# Reshaping a minibinder for an ASCH domain-containing protein

The target was an ASCH domain-containing protein from Sphingomonadaceae.

Target sequence: MMHPSVSALWQHYRQLHPDAPPGLPPVEHFCDNQAEADQCAQLVVQGIKQATSSALVAYRIAQEALPQAGHLVIITSWAGEAKAIIRTHTVTLCRFGDVSARFAWLEGEGDRSLASWRAAHRAFWTRTLAGTGQVVDDDLQVVCEMFDTVLIAPPA

Starting minibinder: MRARRLIIGTFTKRGGEVRPSPSILQPRPPGRYLIISESRRRTLDVDDPESFRRLIAAARRLAEELDDDVPVYIIRRGPAEQ

This is the structural model for those sequences.
């Protein structure tokens, strides 16, 4: 069962945006563990995290379309409590080795430096892509999304 | 880093024997999971250790039905959606 805060936040969004679609957008957390997922959700709430990144191969394996400008996502804590609604505005593909310091700063994680971004994302994709045969090197194709935060859940 | 298509493991048949990737057996949080290979796909909800075991068994059975070297992926999609 989905956490009730998710439908509550979505209904609040629909009240503020009468032209919003009736169906619930995707509901997701960041990262692959509780501490980082919760931290990233708070970075979005704080206006610090304005971007996110994925490996292109994960979309290919799942046979799903890439995100597009205008797409909404409900961001949750690890436990599924709704924290924010974000709206993608820019999607770019680039090599892991070509991700810019500006994008790393927008993604807003760690100390926001490119060096920290590379270390953290190399570690993340090394463990999350381990079963795929994908090598995590500078040629890994990365889906870079920039987004606006369009609604923040009230404090718990 | 976005976890929307968090691949938690694979099963692959080699020489007729289905084997998991090293990381597949870790318990995972409740949510909606996808088993996918080529044109075959199945979504299962996981809300306890028994339903997780059913997810793993379903992925293994699919790998047994496929040709050698055709991987079956298990992907966590996040919490259940409407």
């Amino acid at each position: 069962m989905m956490h009730p805060s998710v439908s509550a936040l979505w209904q609040h969004y629909r009240q503020l945006h009468p032209d919003a679609p009736p169906g619930l957008p995707p509901v997701e957390h960041f990262c692959d563990n509780q501490a980082e997922a919760d931290q990233c959700a708070q970075l979005v709430v704080q206006g610090i995290k304005q971007a996110t990144s994925s490996a292109l191969v994960a979309y290919r394996i799942a046979q799903e379309a890439l995100p597009q400008a205008g797409h909404l996502v409900i961001i949750t804590s690890w436990a599924g409590e709704a924290k924010a609604i974000i709206r993608t505005h820019t999607v770019t593909l680039c090599r892991f080795g070509d991700v810019s310091a500006r994008f790393a700063w927008l993604e807003g994680e760690g100390d926001r430096s490119l060096a920290s971004w590379r270390a953290a994302h190399r570690a993340f994709w090394t463990r999350t892509l381990a079963g795929t045969g994908q090598v995590v090197d500078d040629d890994l194709q990365v889906v870079c999304e920039m987004f606006d935060t369009v609604l923040i859940a009230p404090p718990a | 880093m976005r976890a929307r298509r968090l691949i938690i493991g694979t099963f692959t048949k080699r020489g007729g024997e289905v084997r998991p990737s090293p990381s597949i057996l870790q318990p995972r949080p409740p949510g909606r999971y996808l088993i996918i290979s080529e044109s075959r796909r199945r979504t299962l909800d996981v809300d306890d250790p028994e339903s997780f075991r059913r997810l793993i068994a379903a992925a293994r059975r699919l790998a047994e039905e496929l040709d050698d070297d055709v991987p079956v992926y298990i992907i966590r999609r996040g919490p259940a959606e409407q």

Every structure here was predicted, and every binding outcome was computed from those models rather than measured.

## Round 1

The p.Leu34Asn/p.Arg77His variant was predicted to bind worse than the starting design, which remained the reference, meaning the best design so far. Binder Arg77, in a strand, had formed a salt bridge with target Glu64. The shorter, mostly neutral histidine only grazed that glutamate and target Val27. Binder Leu34 had brushed target Ala62, while asparagine found no lasting partner. Losing the charge pair was the likelier cause, although the replacements were not tested separately.

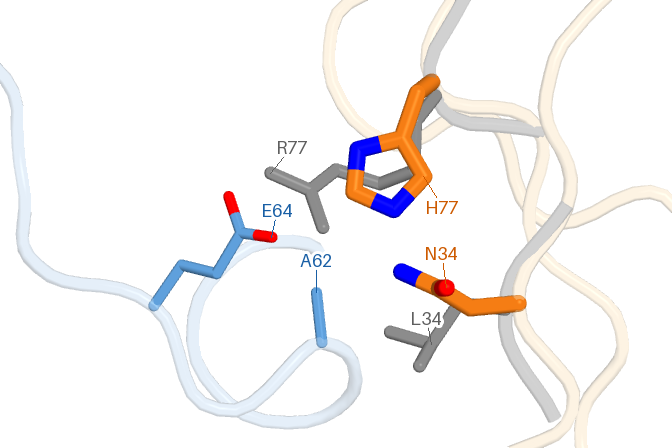
The p.Leu34Asn/p.Arg77His replacements, with old side chains in gray, new ones in orange, and target Ala62 and Glu64 in blue. In every panel, a dashed line is a polar contact in that particular model; the text follows the consensus of the predictions, so the two can differ.

## Round 2

Variant p.Gly78Leu had lower predicted affinity than the reference. Binder Gly78, in the same strand as Arg77, had hardly reached target Val27, whereas leucine lay against target Val27, Glu28 and His29. The added contact did not pay off, perhaps because a bulky, greasy side chain suited this partly polar loop poorly, or because the binder needed glycine's backbone freedom.

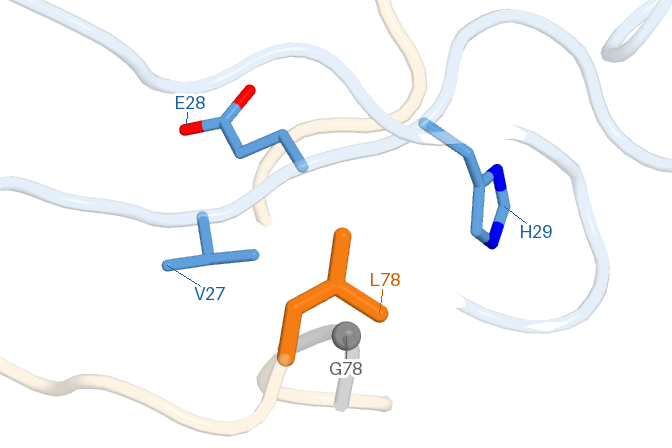
The p.Gly78Leu replacement beside target Val27, Glu28 and His29.

## Round 3

With p.Ala3Met/p.Thr10Met, the modelled complex seemed more loosely bound than the reference. In the binder's N-terminal loop, Ala3 had rested on target Cys31. Methionine extended that contact to target His29 and Asp32 and gained a backbone hydrogen bond with His29.

In the binder's first strand, Met10 still leaned on target Gly131 but lost the hydrogen bond that Thr10 had made to its backbone. Giving up threonine's hydroxyl may have outweighed the gains, though either replacement could have been responsible.

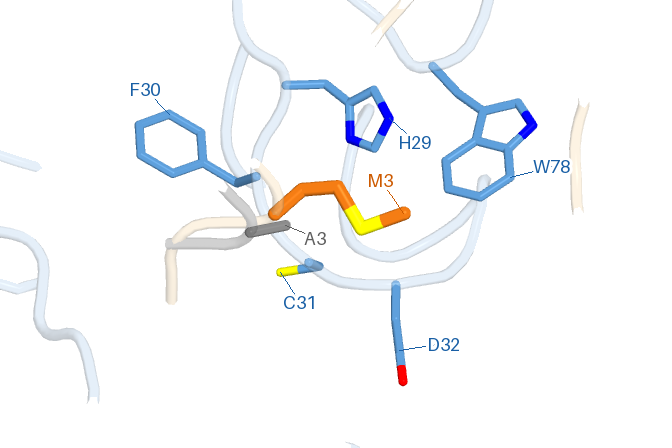
The p.Ala3Met replacement with target His29, Phe30, Cys31 and Asp32.

## Round 4

Here was the deal with p.Ser21Ile/p.Ile24Tyr: it was predicted to bind far better than the reference. Binder Ile24, in a loop, had made no consistent contact, but tyrosine reached target Asp32 and the helical residues Arg127 and Thr128. A broad ring with a polar tip plausibly suited that polar patch. In a binder strand, Ile21 settled against target Gly131, which serine had only skimmed. Glycine leaves room on a helix surface for a neighbor's side chain.

The round could not divide the credit, and both replacements were carried into the new reference.

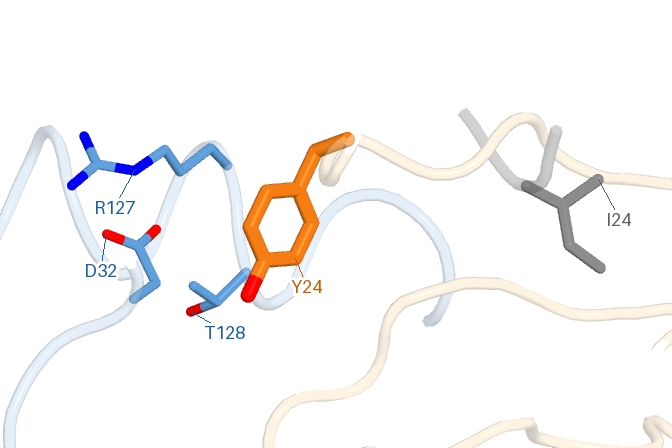
The p.Ile24Tyr replacement near target Asp32, Arg127 and Thr128, with the old binder overlaid on the new pose.

## Round 5

For p.Ala3Gly, predicted affinity was similar to that of the reference. Removing the methyl group cost binder position 3 its packing against target Phe30 and Cys31, but glycine formed a backbone hydrogen bond with target His29. Binder Tyr24 also slipped away from target Asp32 and Arg127. Gains and losses apparently balanced, and alanine stayed.

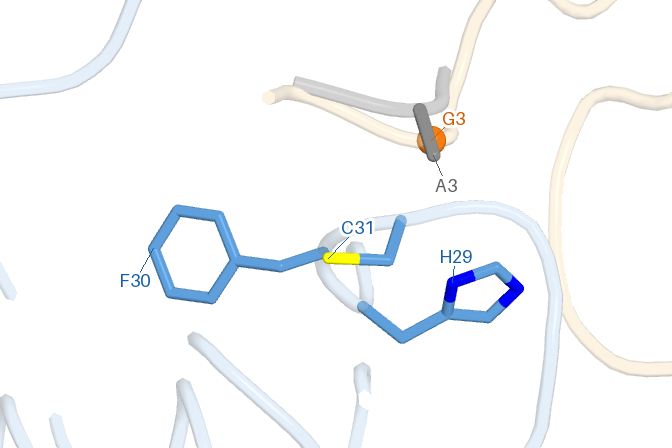
The p.Ala3Gly replacement alongside target His29, Phe30 and Cys31.

## Round 6

With p.Arg4His/p.Arg77Glu, the predicted complex seemed far more loosely bound than the reference. Binder Arg4 had lain against target Glu28. Histidine instead hydrogen-bonded to target Glu28 and Glu64 and touched Tyr59.

At binder position 77, the salt bridge to target Glu64 gave way to negative charges sitting close together. That repulsion was a plausible source of the large drop, though losing the positive charge at position 4 may have added to it.

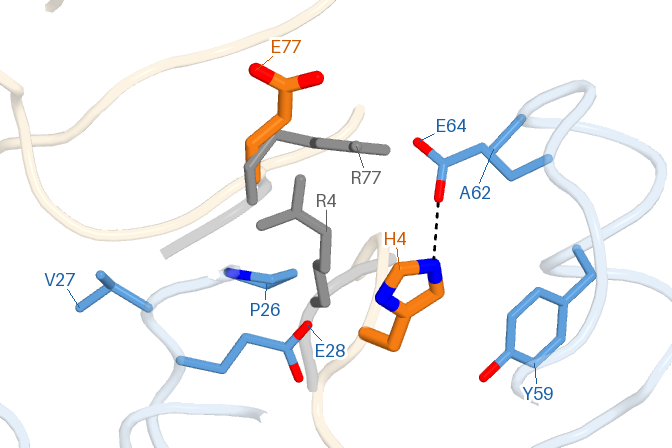
The p.Arg4His/p.Arg77Glu replacements among target residues including Glu28, Tyr59 and Glu64.

## Round 7

The p.Tyr73Leu variant was expected to bind far worse than the reference. In this binder strand position, tyrosine and leucine both met Ile61 and Thr132 on the target's helices, so the direct partners did not explain the drop. Elsewhere, binder Ile7 lost target Ile61, and binder Arg2 and Arg5 lost their hydrogen bonds to target Tyr59. The larger, flat ring may have supported the surrounding interface in a way leucine could not.

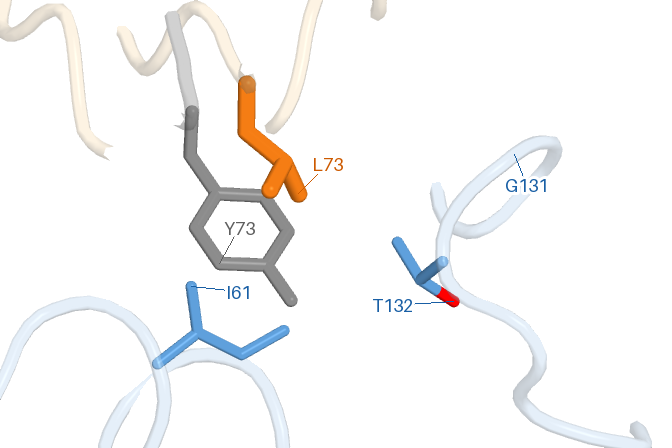
The p.Tyr73Leu replacement with target Ile61, Gly131 and Thr132.

## Round 8

Variant p.Tyr24Ala had lower computed affinity than the reference. Trimming the binder's tyrosine to a methyl group removed its contacts with target Asp32, Arg127 and Thr128 and left the position without a stable partner. This isolated a contribution from Tyr24 and suggested that its reach mattered. How much binder Ile21 had added in round 4 remained open.

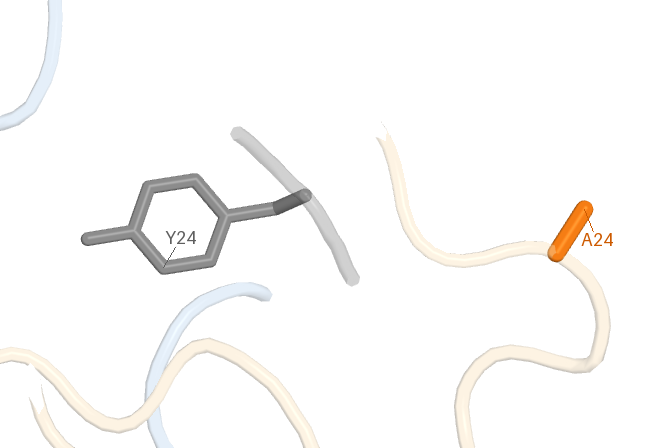
The p.Tyr24Ala replacement, with the old binder overlaid on the new pose and no target residue near enough to draw.

## Round 9

With p.Arg4Glu, the modelled complex looked less tightly bound than the reference. Glutamate in the binder's N-terminal loop still lay against target Glu28, as arginine had, but now brought like charges together. Repulsion was the natural reading, echoing the encounter with target Glu64 in round 6, this time without a second replacement to cloud it.

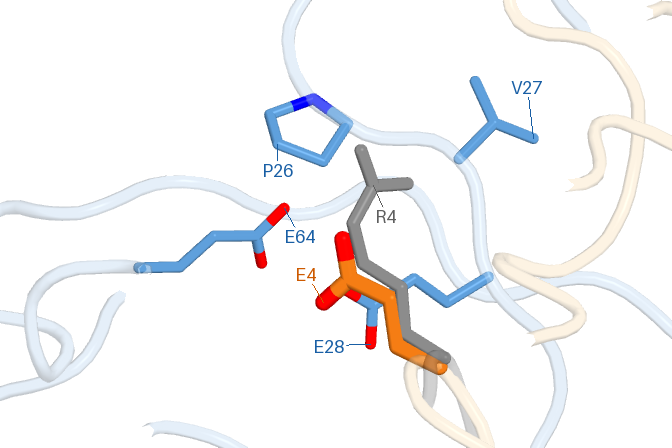
The p.Arg4Glu replacement near target Pro26, Val27, Glu28 and Glu64.

## Round 10

The p.Arg76Leu/p.Arg77Asn variant was predicted to bind worse than the reference. Binder Arg76 had hydrogen-bonded to target His29 and rested on target Trp78, while leucine offered only packing against His29. Binder Asn77, short and uncharged, barely reached target Glu64. A third design without that salt bridge had now fallen behind, which pointed to Arg77, although each had carried another replacement too.

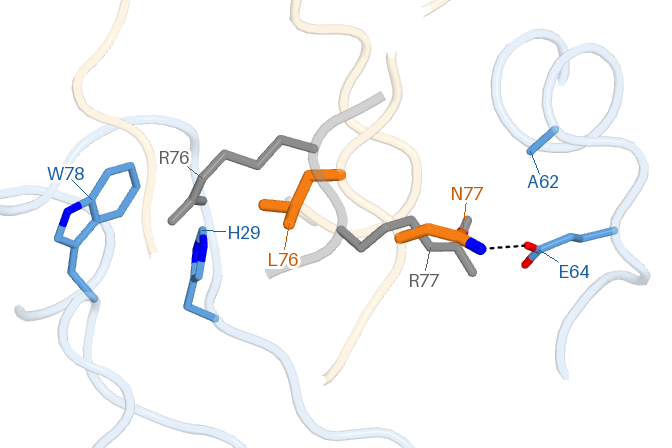
The p.Arg76Leu/p.Arg77Asn replacements with target His29, Ala62, Glu64 and Trp78.

## Round 11

Variant p.Arg28Phe had higher predicted affinity than the reference. Neither arginine nor phenylalanine at this binder loop position stayed in touch with the target, so the contacts did not explain the gain. An effect on the loop's own shape was possible but unproven. Phe28 joined Ile21 and Tyr24 in the new reference.

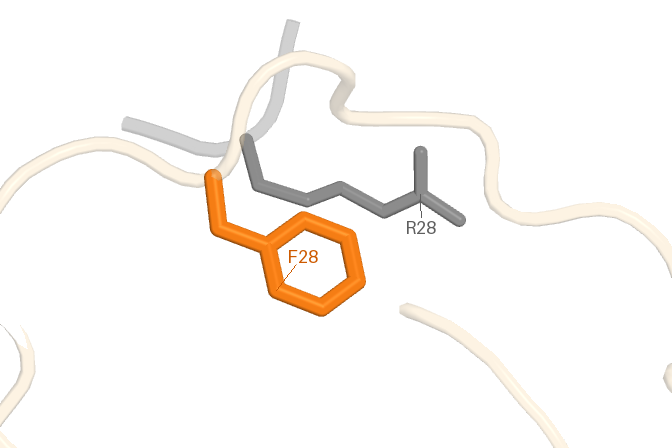
The p.Arg28Phe replacement, with no target residue close enough to be shown.

## Round 12

With p.Arg5Tyr/p.Leu6Ile, the computed complex seemed more loosely bound than the reference. Binder Arg5 had stretched along the target helix bearing Ala58, Tyr59 and Ala62, hydrogen-bonding to Tyr59 and forming a salt bridge with target Glu64. Tyrosine kept much of the packing but neither polar interaction.

Next door, binder Ile6 retained leucine's contact with target Asp32 but exchanged target Phe124 for Thr128. Binder Ile7 also lost target Ala58 and Thr132. Either the missing charge or the shifted packing could have caused the decline.

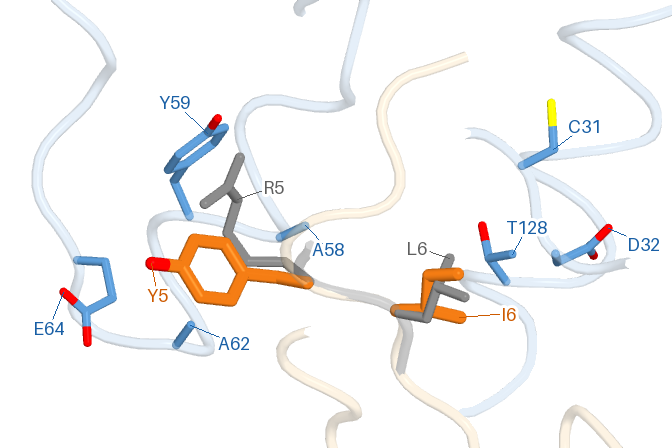
The p.Arg5Tyr/p.Leu6Ile replacements among target residues including Asp32, Tyr59, Ala62, Glu64 and Thr128.

## Round 13

Here was the deal with p.Ile7Ser/p.Pro79Ala: it was predicted to bind far worse than the reference. From the binder's first strand, Ile7 had spanned the target's helical Ala58, Ile61 and Thr132. Small, polar serine merely grazed target Thr128. Near the binder's C-terminus, Pro79 had sat against target His29 and Gly80, whereas alanine met target Met2 and Val27. Vacating the largely nonpolar patch at position 7 looked like the greater cost, but the pairing left that unconfirmed.

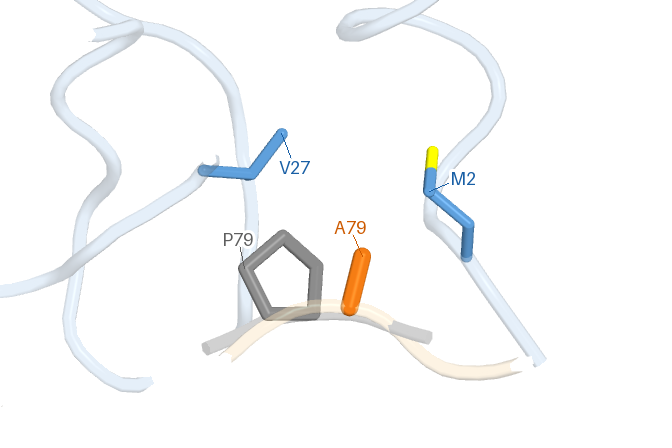
The p.Pro79Ala replacement near target Met2 and Val27, with the old binder overlaid on the new pose.

## Round 14

For p.Leu6Asn, computed affinity was lower than that of the reference. Binder Leu6 had nestled against target Asp32 and Phe124. Asparagine kept Phe124 and gained a hydrogen bond to the backbone of target Cys31, but let go of Asp32. Neighboring binder Ile7 again lost target Ala58 and Thr132. The new polar bond apparently could not make up for leucine's fit.

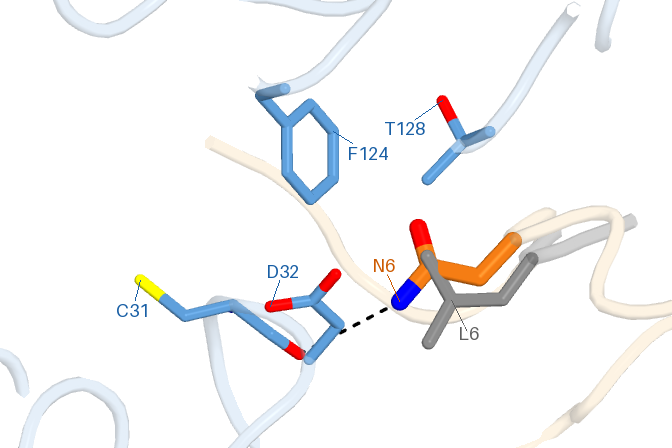
The p.Leu6Asn replacement with target Cys31, Asp32, Phe124 and Thr128.

## Round 15

With p.Met1Tyr/p.Glu38Pro, the modelled complex appeared more loosely bound than the reference. Binder Met1 had tucked against target Cys31, Ala120, His121 and Phe124, while its backbone hydrogen-bonded to target Cys31, Glu107 and Glu109. Tyrosine kept most of this but lost Ala120 and Glu109, and binder Arg2 lost its backbone bond to target Ser53. A rigid ring may have fitted less easily than flexible methionine.

In another binder loop, Pro38 lost the backbone hydrogen bond that Glu38 had made to target Gln63, possibly because proline lacks an amide hydrogen. Either change could have hurt.

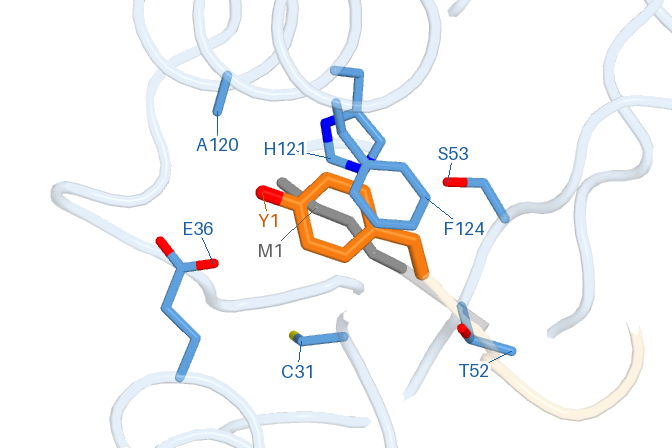
The p.Met1Tyr replacement among target residues including Cys31, Ala120, His121 and Phe124.

## Round 16

The p.Arg5Met/p.Ile75Leu variant was expected to bind worse than the reference. Binder Met5 followed arginine's path over target Ala58, Tyr59 and Ala62 and touched Glu64, but the hydrogen bond and salt bridge were gone. Binder Leu75 met target Ala62 just as isoleucine had, while binder Ile7 lost target Ala58, Ile61 and Thr132. Together with round 12, this suggested that packing alone was not enough at position 5, though neither round isolated it.

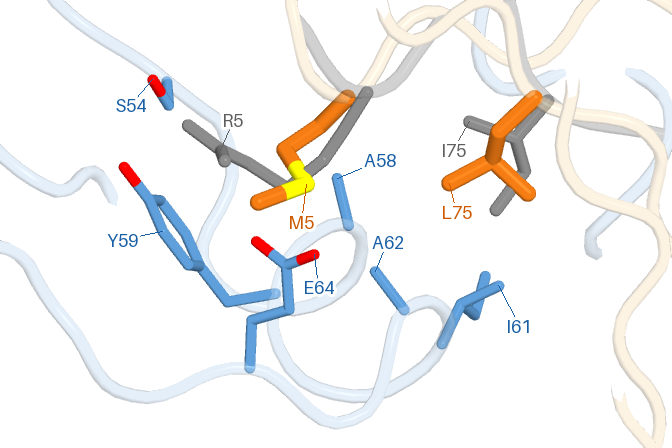
The p.Arg5Met/p.Ile75Leu replacements beside target Ala58, Tyr59, Ile61, Ala62 and Glu64.

## Round 17

Variant p.Leu25Phe/p.Arg76Glu had about the same predicted affinity as the reference and was not kept. Binder Leu25, in a loop, had only brushed target Asp32, and phenylalanine made no lasting contact. Binder Glu76 lost arginine's contact with target Trp78 but preserved both the hydrogen bond and the packing with target His29. Histidine can donate or accept hydrogen bonds, which may be why a charge reversal was tolerated here.

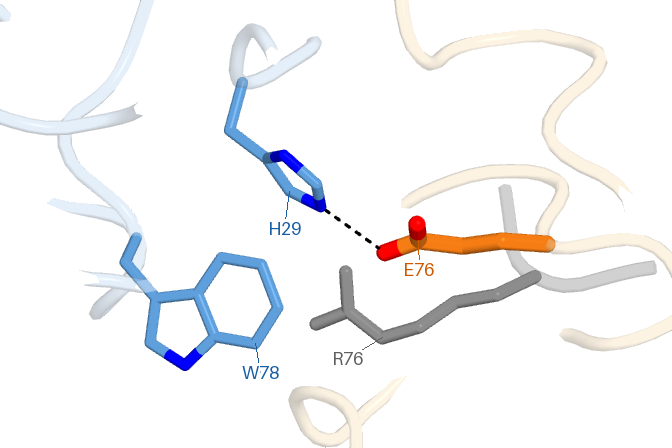
The p.Arg76Glu replacement with target His29 and Trp78.

## Round 18

With p.Leu6Ile/p.Gly78Lys, the predicted complex seemed far more loosely bound than the reference. Binder Ile6 kept target Asp32 and Phe124 and added Thr128. Binder Lys78 skimmed target Val27, where glycine had skimmed target His29. These modest changes did not explain so large a drop.

However, binder Ile7 lost target Ala58 and Thr132, as in every variant that replaced Leu6, hinting that leucine helped seat its neighbor. Adding a side chain at position 78 had also been unfavorable in round 2, so both replacements may have contributed.

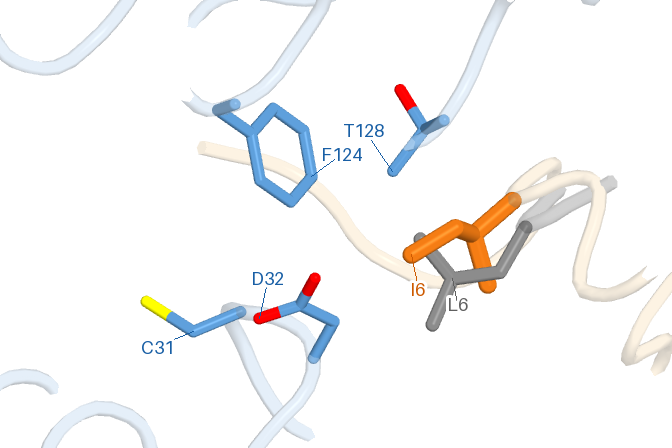
The p.Leu6Ile replacement beside target Cys31, Asp32, Phe124 and Thr128.

## The resulting design

The best design overall was the reference from round 11, carrying p.Ser21Ile/p.Ile24Tyr/p.Arg28Phe. It was predicted to bind far better than the start, with a confidently modelled interface.

Final sequence: MRARRLIIGTFTKRGGEVRPIPSYLQPFPPGRYLIISESRRRTLDVDDPESFRRLIAAARRLAEELDDDVPVYIIRRGPAEQ

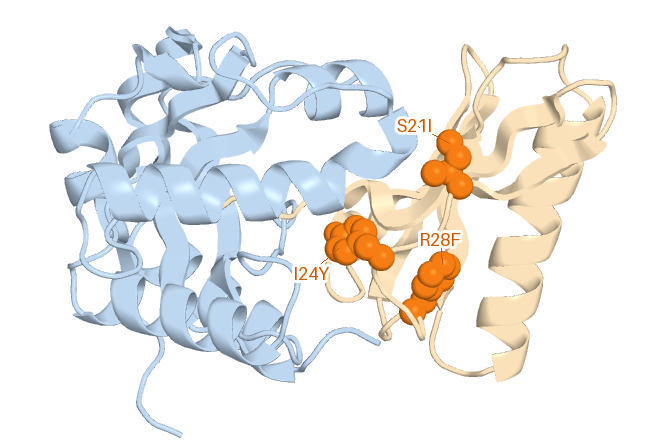
The whole final complex, with the target in pale blue, the binder in pale orange, and side chains that differ from the start as orange spheres.

## What the predictions favored

The predictions favored a binder that combined close packing on the target's helices with positive charge near its glutamates. The clearest packing evidence came from single replacements. The binder did best with tyrosine at position 24 reaching target Asp32, Arg127 and Thr128, tyrosine at 73 over target Ile61 and Thr132, and leucine at 6 against target Asp32 and Phe124. Paired replacements suggested keeping the binder's flexible Met1 and hydrophobic Ile7, along with Ile21 and hydrogen-bonding Thr10 at target Gly131. Binder Phe28 was favored without an evident contact.

For charge, the models preferred binder Arg4 beside target Glu28 and, on paired evidence, binder Arg5 and Arg77 beside target Glu64. Binder Arg2 formed salt bridges with target Glu28 and Glu145 but was never varied. There was some freedom at binder position 3, which accepted glycine, and at 76, where an opposite charge that still bonded to target His29 was tolerated.

The predictions argued against placing acids next to the target's glutamates, shrinking the binder's Tyr24 or Tyr73, making its positions 6 and 7 polar, or adding bulk at its Gly78. Extra contacts alone were no guarantee of tighter predicted binding.